# Shaping a minibinder against a Clostridium FeS cluster biogenesis domain

The target, an FeS cluster biogenesis domain-containing protein from Clostridium: MTREQLEELLNSFIGKKIVIKMNSDYCSCITCMQLKSIEFSEGVKKSRVSSSFIKYSNVSISDEKGRFVIEYEDVENIKYKDTDRSQFYEFQLIYRDGTKIQFYSEEVF

The starting binder, 82 residues long: MEIEEKEAFFKFENGEIKIKQKGDKLIIEFKENDMILELDLKKLKIKRNMEFEFPIEDYLHQIKLENEEGESKVIFEIIKLQ

The two are predicted to dock like this:
């Protein structure tokens, strides 16, 4: 998956009310926003723990009430909504570590 | 057998933050975004850096989940917006 693919997908939801569900081994989150802004940020920062440098690749999605920021470099796969409607999310990001982020459009329900 | 629950509630002009600890679970609610974040403190080994930001009044409230070279941190910060 490329950054451009993820950016195009997220941009298709600008102006829409979405629900975001995230699940991992240690964390679960659900939140709602009317998506207004998407921002990608890449760079290098000095490690707090050592003298080395750490690369970061973040995607930020936000509205006027909040912002959700995650790393995107380890997104292994994007799973789209099935045509038989067995799933209600529009798409799902699947990370190498097993973290899953599902995006739902309330306009479809 | 005893269940110890701790709760902190912060109400602002345009938002609310509720932080609860129920056993090994830390639950953070941001009413303005209908957000519920649940952390399993016993299993907390962060694999994915994440950040949640909420501008309330002149302040930005941040929750950061970070892993830096094997160190896992949950960080709450309040930053004055300029």
């Amino acid at each position: 998956m490329t950054r451009e693919q993820l950016e195009e997908l997220l941009n298709s939801f600008i102006g829409k009310k979405i629900v975001i569900k995230m699940n991992s081994d240690y964390c679960s989150c659900i939140t709602c926003m009317q998506l207004k802004s998407i921002e990608f940020s890449e760079g290098v920062k000095k490690s707090r723990v050592s003298s080395s440098f750490i690369k970061y690749s973040n995607v930020s999605i936000s509205d006027e009430k909040g912002r959700f920021v995650i790393e995107y470099e380890d997104v292994e796969n994007i799973k789209y909504k099935d045509t038989d409607r067995s799933q209600f999310y529009e798409f799902q990001l699947i990370y190498r570590d097993g973290t899953k982020i599902q995006f739902y459009s309330e306009e479809v329900f | 057998m005893e269940i110890e629950e701790k709760e902190a509630f912060f109400k602002f002009e345009n938002g609310e933050i509720k932080i609860k600890q129920k056993g090994d679970k830390l639950i953070i609610e941001f009413k303005e975004n209908d957000m519920i974040l649940e952390l399993d403190l016993k299993k907390l080994k962060i694999k994915r850096n994440m950040e949640f930001e909420f501008p309330i009044e002149d302040y930005l409230h941040q929750i950061k989940l970070e892993n830096e070279e094997g160190e896992s941190k949950v960080i709450f910060e309040i930053i004055k917006l300029q």

The site offers two stretches for backbone pairing. Binder strand 4 runs along target Y26 to I30, and strand 5 along target R67 to V69. The loop joining them covers target Y26 and approaches the acidic E71, D74 and D97, while binder residues 68 and 69 reach the target's S47 to S52 region.

All structures and changes in binding here come from computer prediction, with nothing measured in the lab. Each step alters the binder and is compared with the best design so far.

## The loops and strand 4

Step 1. In which direction do E69A and E71Q push predicted binding?

Result: Nowhere much. Binder E69 hydrogen-bonds to target S50 and S52, whereas alanine rests against target V49. Position 71 hardly reaches the target with either residue. Those serine bonds appear dispensable, and the starting design stays.

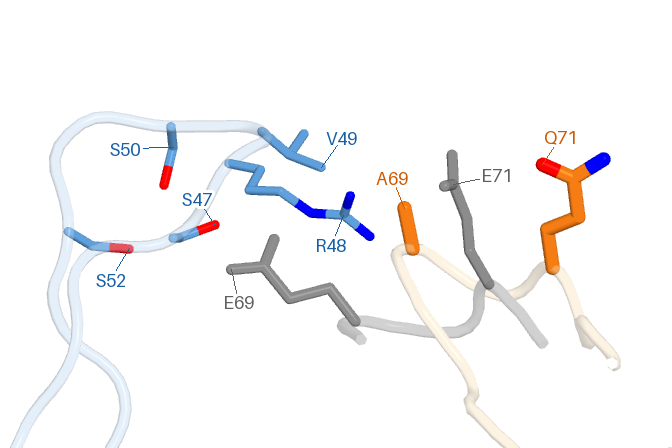
E69A and E71Q near target V49, S50 and S52, with old side chains gray, new ones orange and target residues blue. These views use one predicted model apiece and draw its polar contacts as dashes; the text counts only contacts that most of the models share.

Step 2. Is predicted binding stronger or weaker with D40G?

Result: Much weaker. Binder D40 pairs its backbone with target Y26 and lies against that residue; the variant has no reliable placement. Glycine could make the same backbone bond, so the lost side chain or added flexibility is the likelier cause.

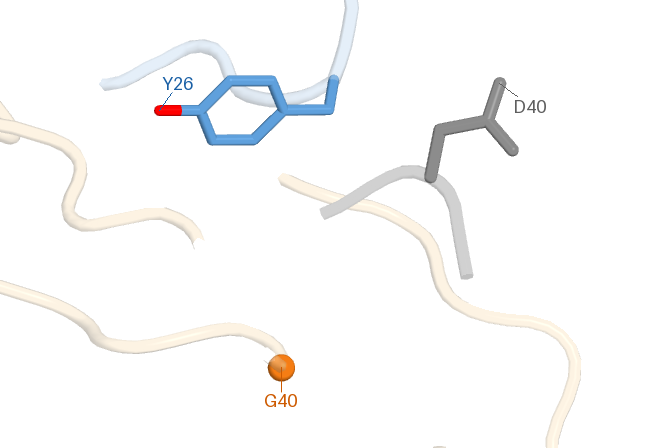
D40G beside target Y26, overlaid on the earlier pose.

Step 3. Are L44I, R48M and F52Y together expected to enhance affinity, reduce it or leave it alone?

Result: Reduce it. Binder L44 touches target Y26, R48 forms salt bridges with target E71, D74 and D97, and F52 sits on target C29 and F68. Methionine cannot form those bridges, but with three changes and no dependable pose, we cannot assign blame.

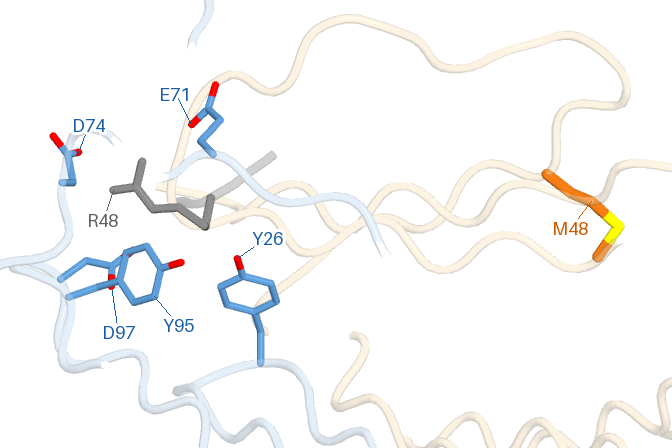
R48M near target E71, D74, Y95 and D97, overlaid on the earlier pose.

Step 4. What is the predicted verdict on E32R, N33E and E68M: tighter, looser or the same?

Result: Looser, with an uncertain pose. Binder N33 hydrogen-bonds to target T31, C32 and K65, and E68 forms a salt bridge with target R48. Binder E32 only grazes target K65, and arginine would bring like charges together there. Any of the three could contribute.

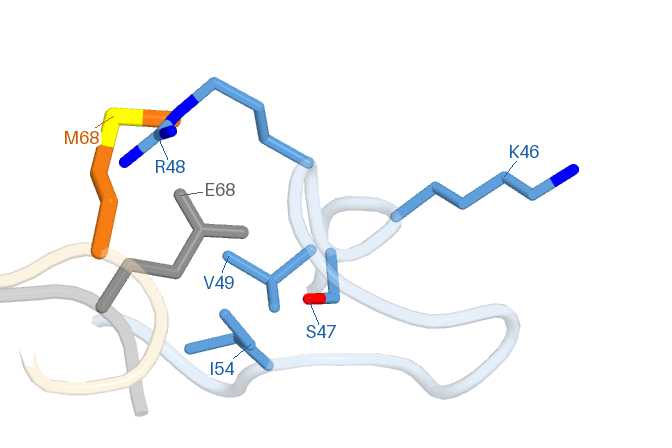
E68M near target R48, V49 and I54, overlaid on the earlier pose.

Step 5. Should we expect E69P to bind worse than the best design so far?

Result: Yes, worse, and the model cannot place it with confidence. Alanine gave up the bonds to target S50 and S52 at little cost in step 1, so proline's constrained backbone is the more plausible problem.

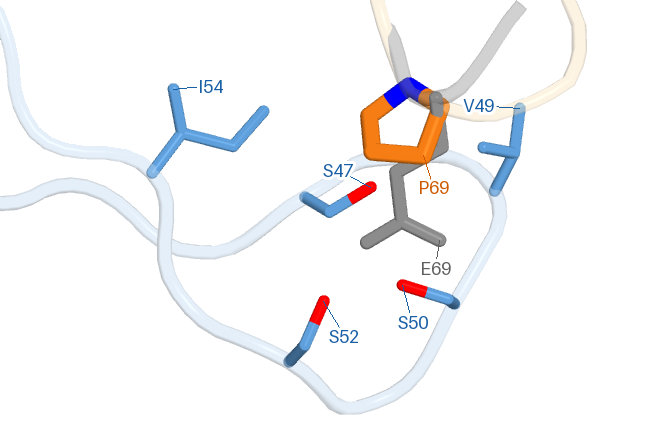
E69P near target V49, S50 and S52.

## Strand 5 and the loop leading into it

Step 6. Is the predicted effect of E51G on affinity positive, negative or null?

Result: About null. Glycine loses the side-chain contact with target V69 but preserves the backbone hydrogen bond to it. The pairing seems to matter more than the glutamate, and we stay with the starting design.

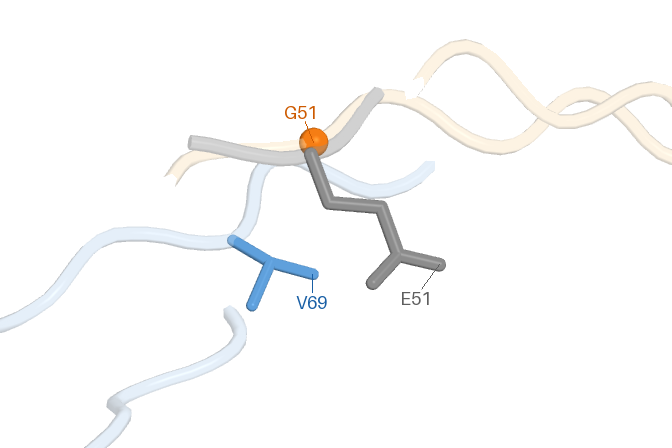
E51G opposite target V69.

Step 7. Which way does F52W move predicted binding?

Result: Upward. Tryptophan keeps phenylalanine's contacts with target C29 and F68 and also reaches target M22. The larger ring probably fills this hydrophobic patch more completely. F52W is carried forward.

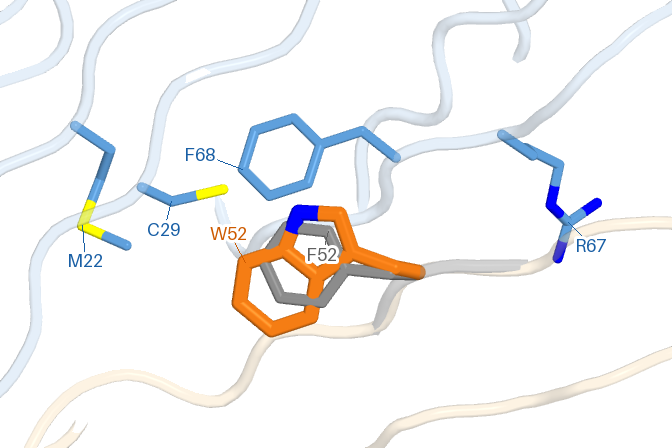
F52W among target M22, C29 and F68.

Step 8. Stronger or weaker: which describes the modelled binding of I46R?

Result: Far weaker, with no trustworthy pose. Binder I46 lies against target Y26, as does L44. A long, charged side chain probably disrupts this nonpolar cover for the ring.

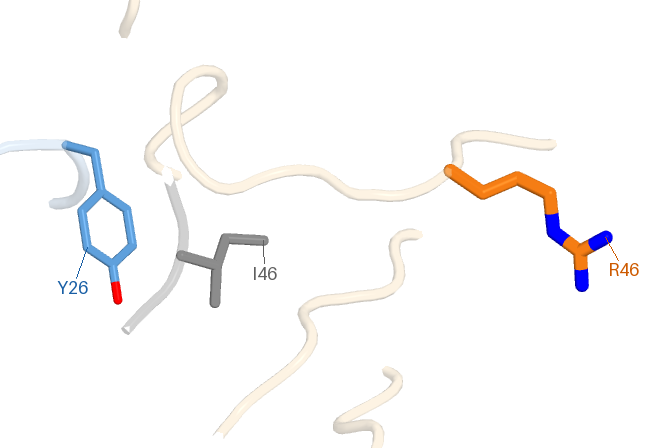
I46R beside target Y26, overlaid on the earlier pose.

Step 9. How should we class I36L with R48H: predicted to enhance affinity, reduce it or neither?

Result: Affinity-enhancing. Binder L36 keeps the backbone bond to target I30, though it loses isoleucine's side-chain contact. H48 gives up arginine's salt bridges, hydrogen-bonds to target D97, and nestles against target D74, Y95 and T99. A compact polar ring may suit this acidic patch, but neither change is tested alone. Both are kept.

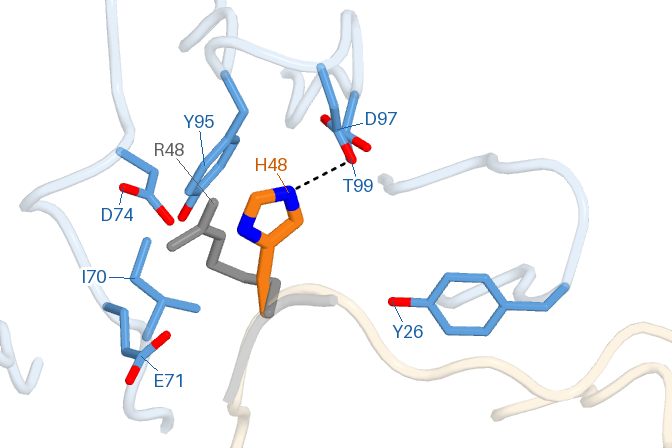
R48H among target D74, Y95, D97 and T99.

## Along the paired strands

Step 10. Does L37M make modelled binding tighter, looser or the same?

Result: About the same. Methionine adds target C27 to leucine's contact with target C29, while binder E68 loses its salt bridge to target R48. An extra contact need not bring a gain, and the change is set aside.

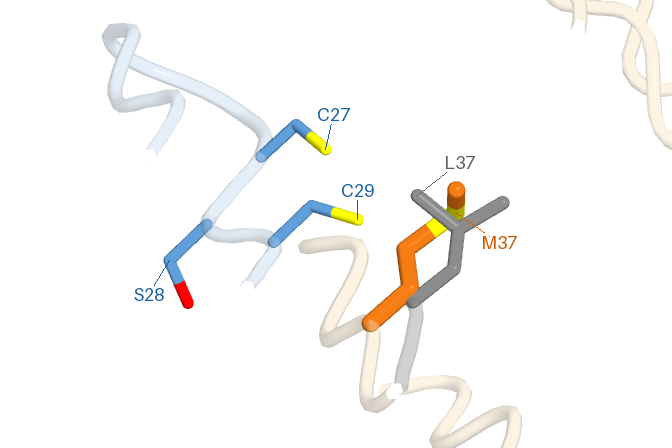
L37M beside target C27 and C29.

Step 11. Would L36V with N49M be expected to bind worse than the best design so far?

Result: No, about equally. Binder V36 retains the backbone bond to target I30 and restores side-chain contact there. M49 lies against target E71 as asparagine did, adding a bond between the backbones. Both positions seem tolerant, but neither change is adopted.

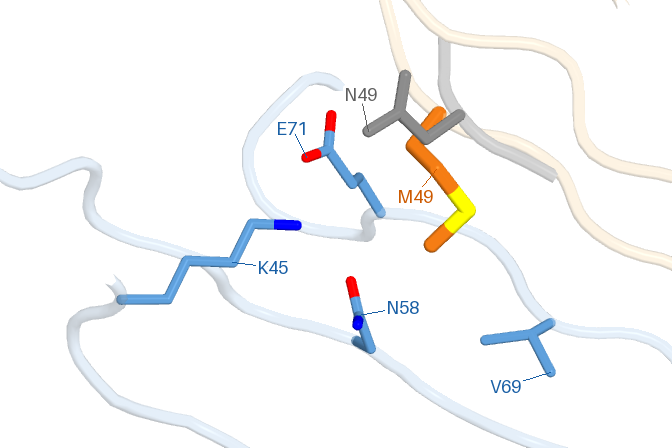
N49M near target V69 and E71.

Step 12. Do E38Y and L39A have a positive, negative or null effect on predicted affinity?

Result: Strongly negative. Binder Y38 still pairs with the backbone of target S28, but A39 scarcely reaches target C27, where leucine sat snugly. The pose shifts, parting binder I46 from target Y26 and binder H48 from target Y95. Lost bulk at 39 is a reasonable suspect, although the tyrosine may contribute.

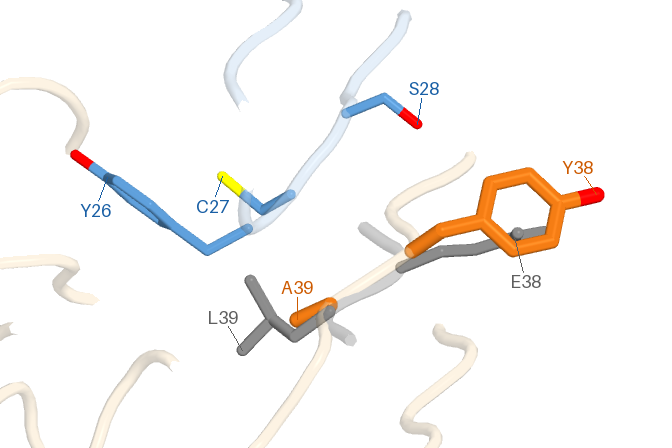
E38Y and L39A along target Y26, C27 and S28.

Step 13. Where do L37M, E38R and E51M together take predicted binding?

Result: Upward. Binder M37 spans target C27 and C29, R38 keeps the backbone bond to target S28, and M51 both pairs with and leans on target V69, as glutamate did. L37M alone was neutral, and methionine may be a better neighbour for valine, but the contacts do not single out a cause. All three are carried forward.

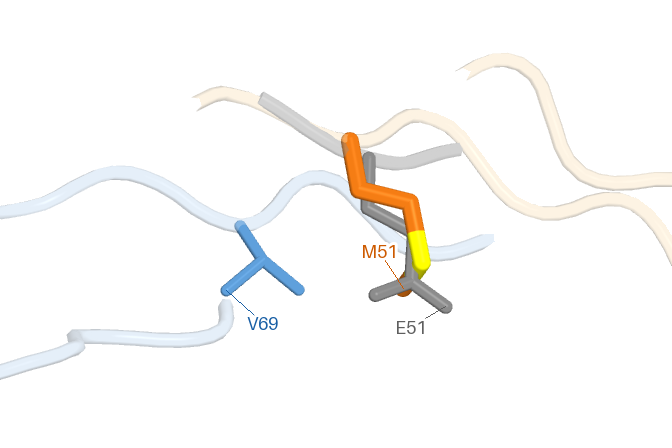
E51M opposite target V69.

## The edges of the interface

Step 14. With M35F, R38E and E69D, is the binder predicted to hold more strongly or more weakly?

Result: Neither; about equally. Binder F35 keeps methionine's contact with target C29 but loses target T31, and E38 still pairs with target S28. The shorter D69 drops hydrogen bonds to target S47 and S52 while staying against target V49, again suggesting that the serine bonds are optional. The best design so far stands.

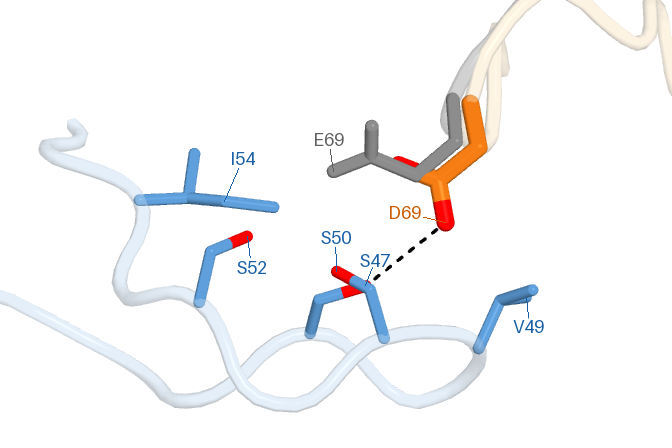
E69D near target S47, V49 and S52.

Step 15. Are E53D, F54W and E68Q, as a set, computed to be affinity-enhancing, affinity-reducing or neutral?

Result: Sharply affinity-reducing, with no convincing pose. Binder E53 has both a backbone bond and a salt bridge to target R67, which the shorter aspartate might strain. Binder F54 only brushes target T31, K65 and G66, and E68 touches target R48 and V49. The three effects cannot be separated.

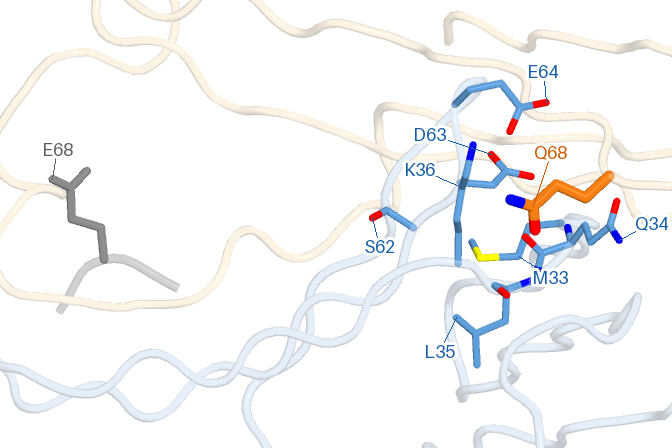
E68Q with target Q34, L35, K36 and E64, overlaid on the earlier pose.

Step 16. Tighter, looser or the same: what is predicted for D34G with R38E?

Result: Much the same, so neither is kept. Binder G34 loses aspartate's contact with target C32, and E38 maintains the backbone bond to target S28. As in step 14, reversing the charge at 38 appears to matter little.

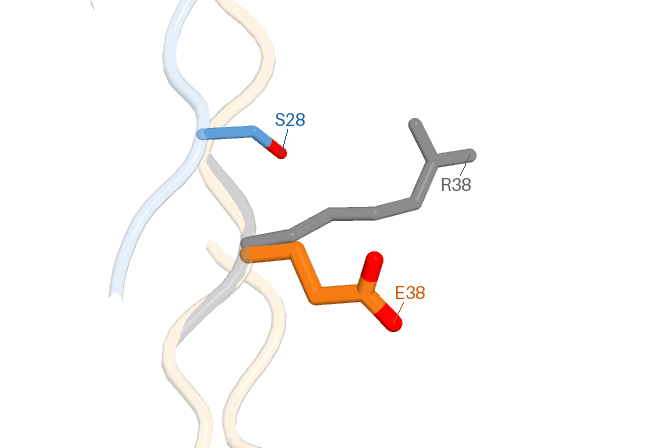
R38E opposite target S28.

## The whole interface

The best design overall comes from step 13 and carries I36L, L37M, E38R, R48H, E51M and F52W. It is predicted to bind far better than the start, with a confidently modelled interface.

Its sequence: MEIEEKEAFFKFENGEIKIKQKGDKLIIEFKENDMLMRLDLKKLKIKHNMMWEFPIEDYLHQIKLENEEGESKVIFEIIKLQ

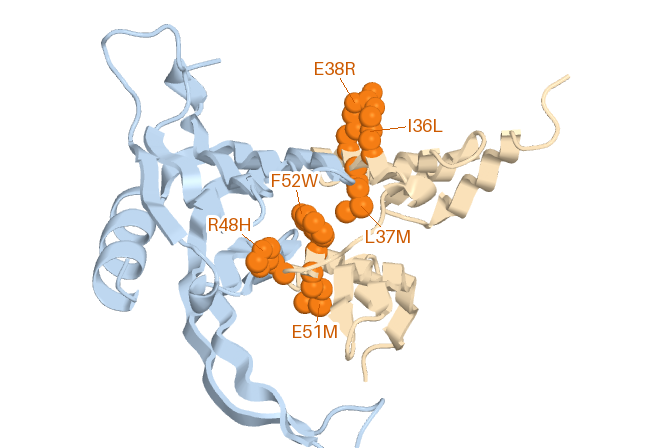
The final complex, with the target pale blue, the binder pale orange and side chains that differ from the start as orange spheres.

What does this target want? The predictions favor two paired strands: binder 36, 38 and 40 against target I30, S28 and Y26, and binder 51 and 53 against target V69 and R67. Between them they favor hydrophobic side chains, with leucine or methionine at 37, leucine at 39, methionine at 50 and, most clearly, tryptophan at 52, covering target M22, C27, C29 and F68.

Around target Y26, they favor keeping binder D40, L44 and I46. Histidine at 48 fits beside target D74 and D97, and glutamate at 53 complements target R67, though neither is tested in isolation. Binder positions 36, 49 and 51 allow some variety, and the charge at 38 and the serine bonds from 69 seem optional.

The predictions argue against glycine at 40, arginine at 46 and proline at 69. They also warn against shrinking 39 or shortening 53, although that evidence comes only from combined changes.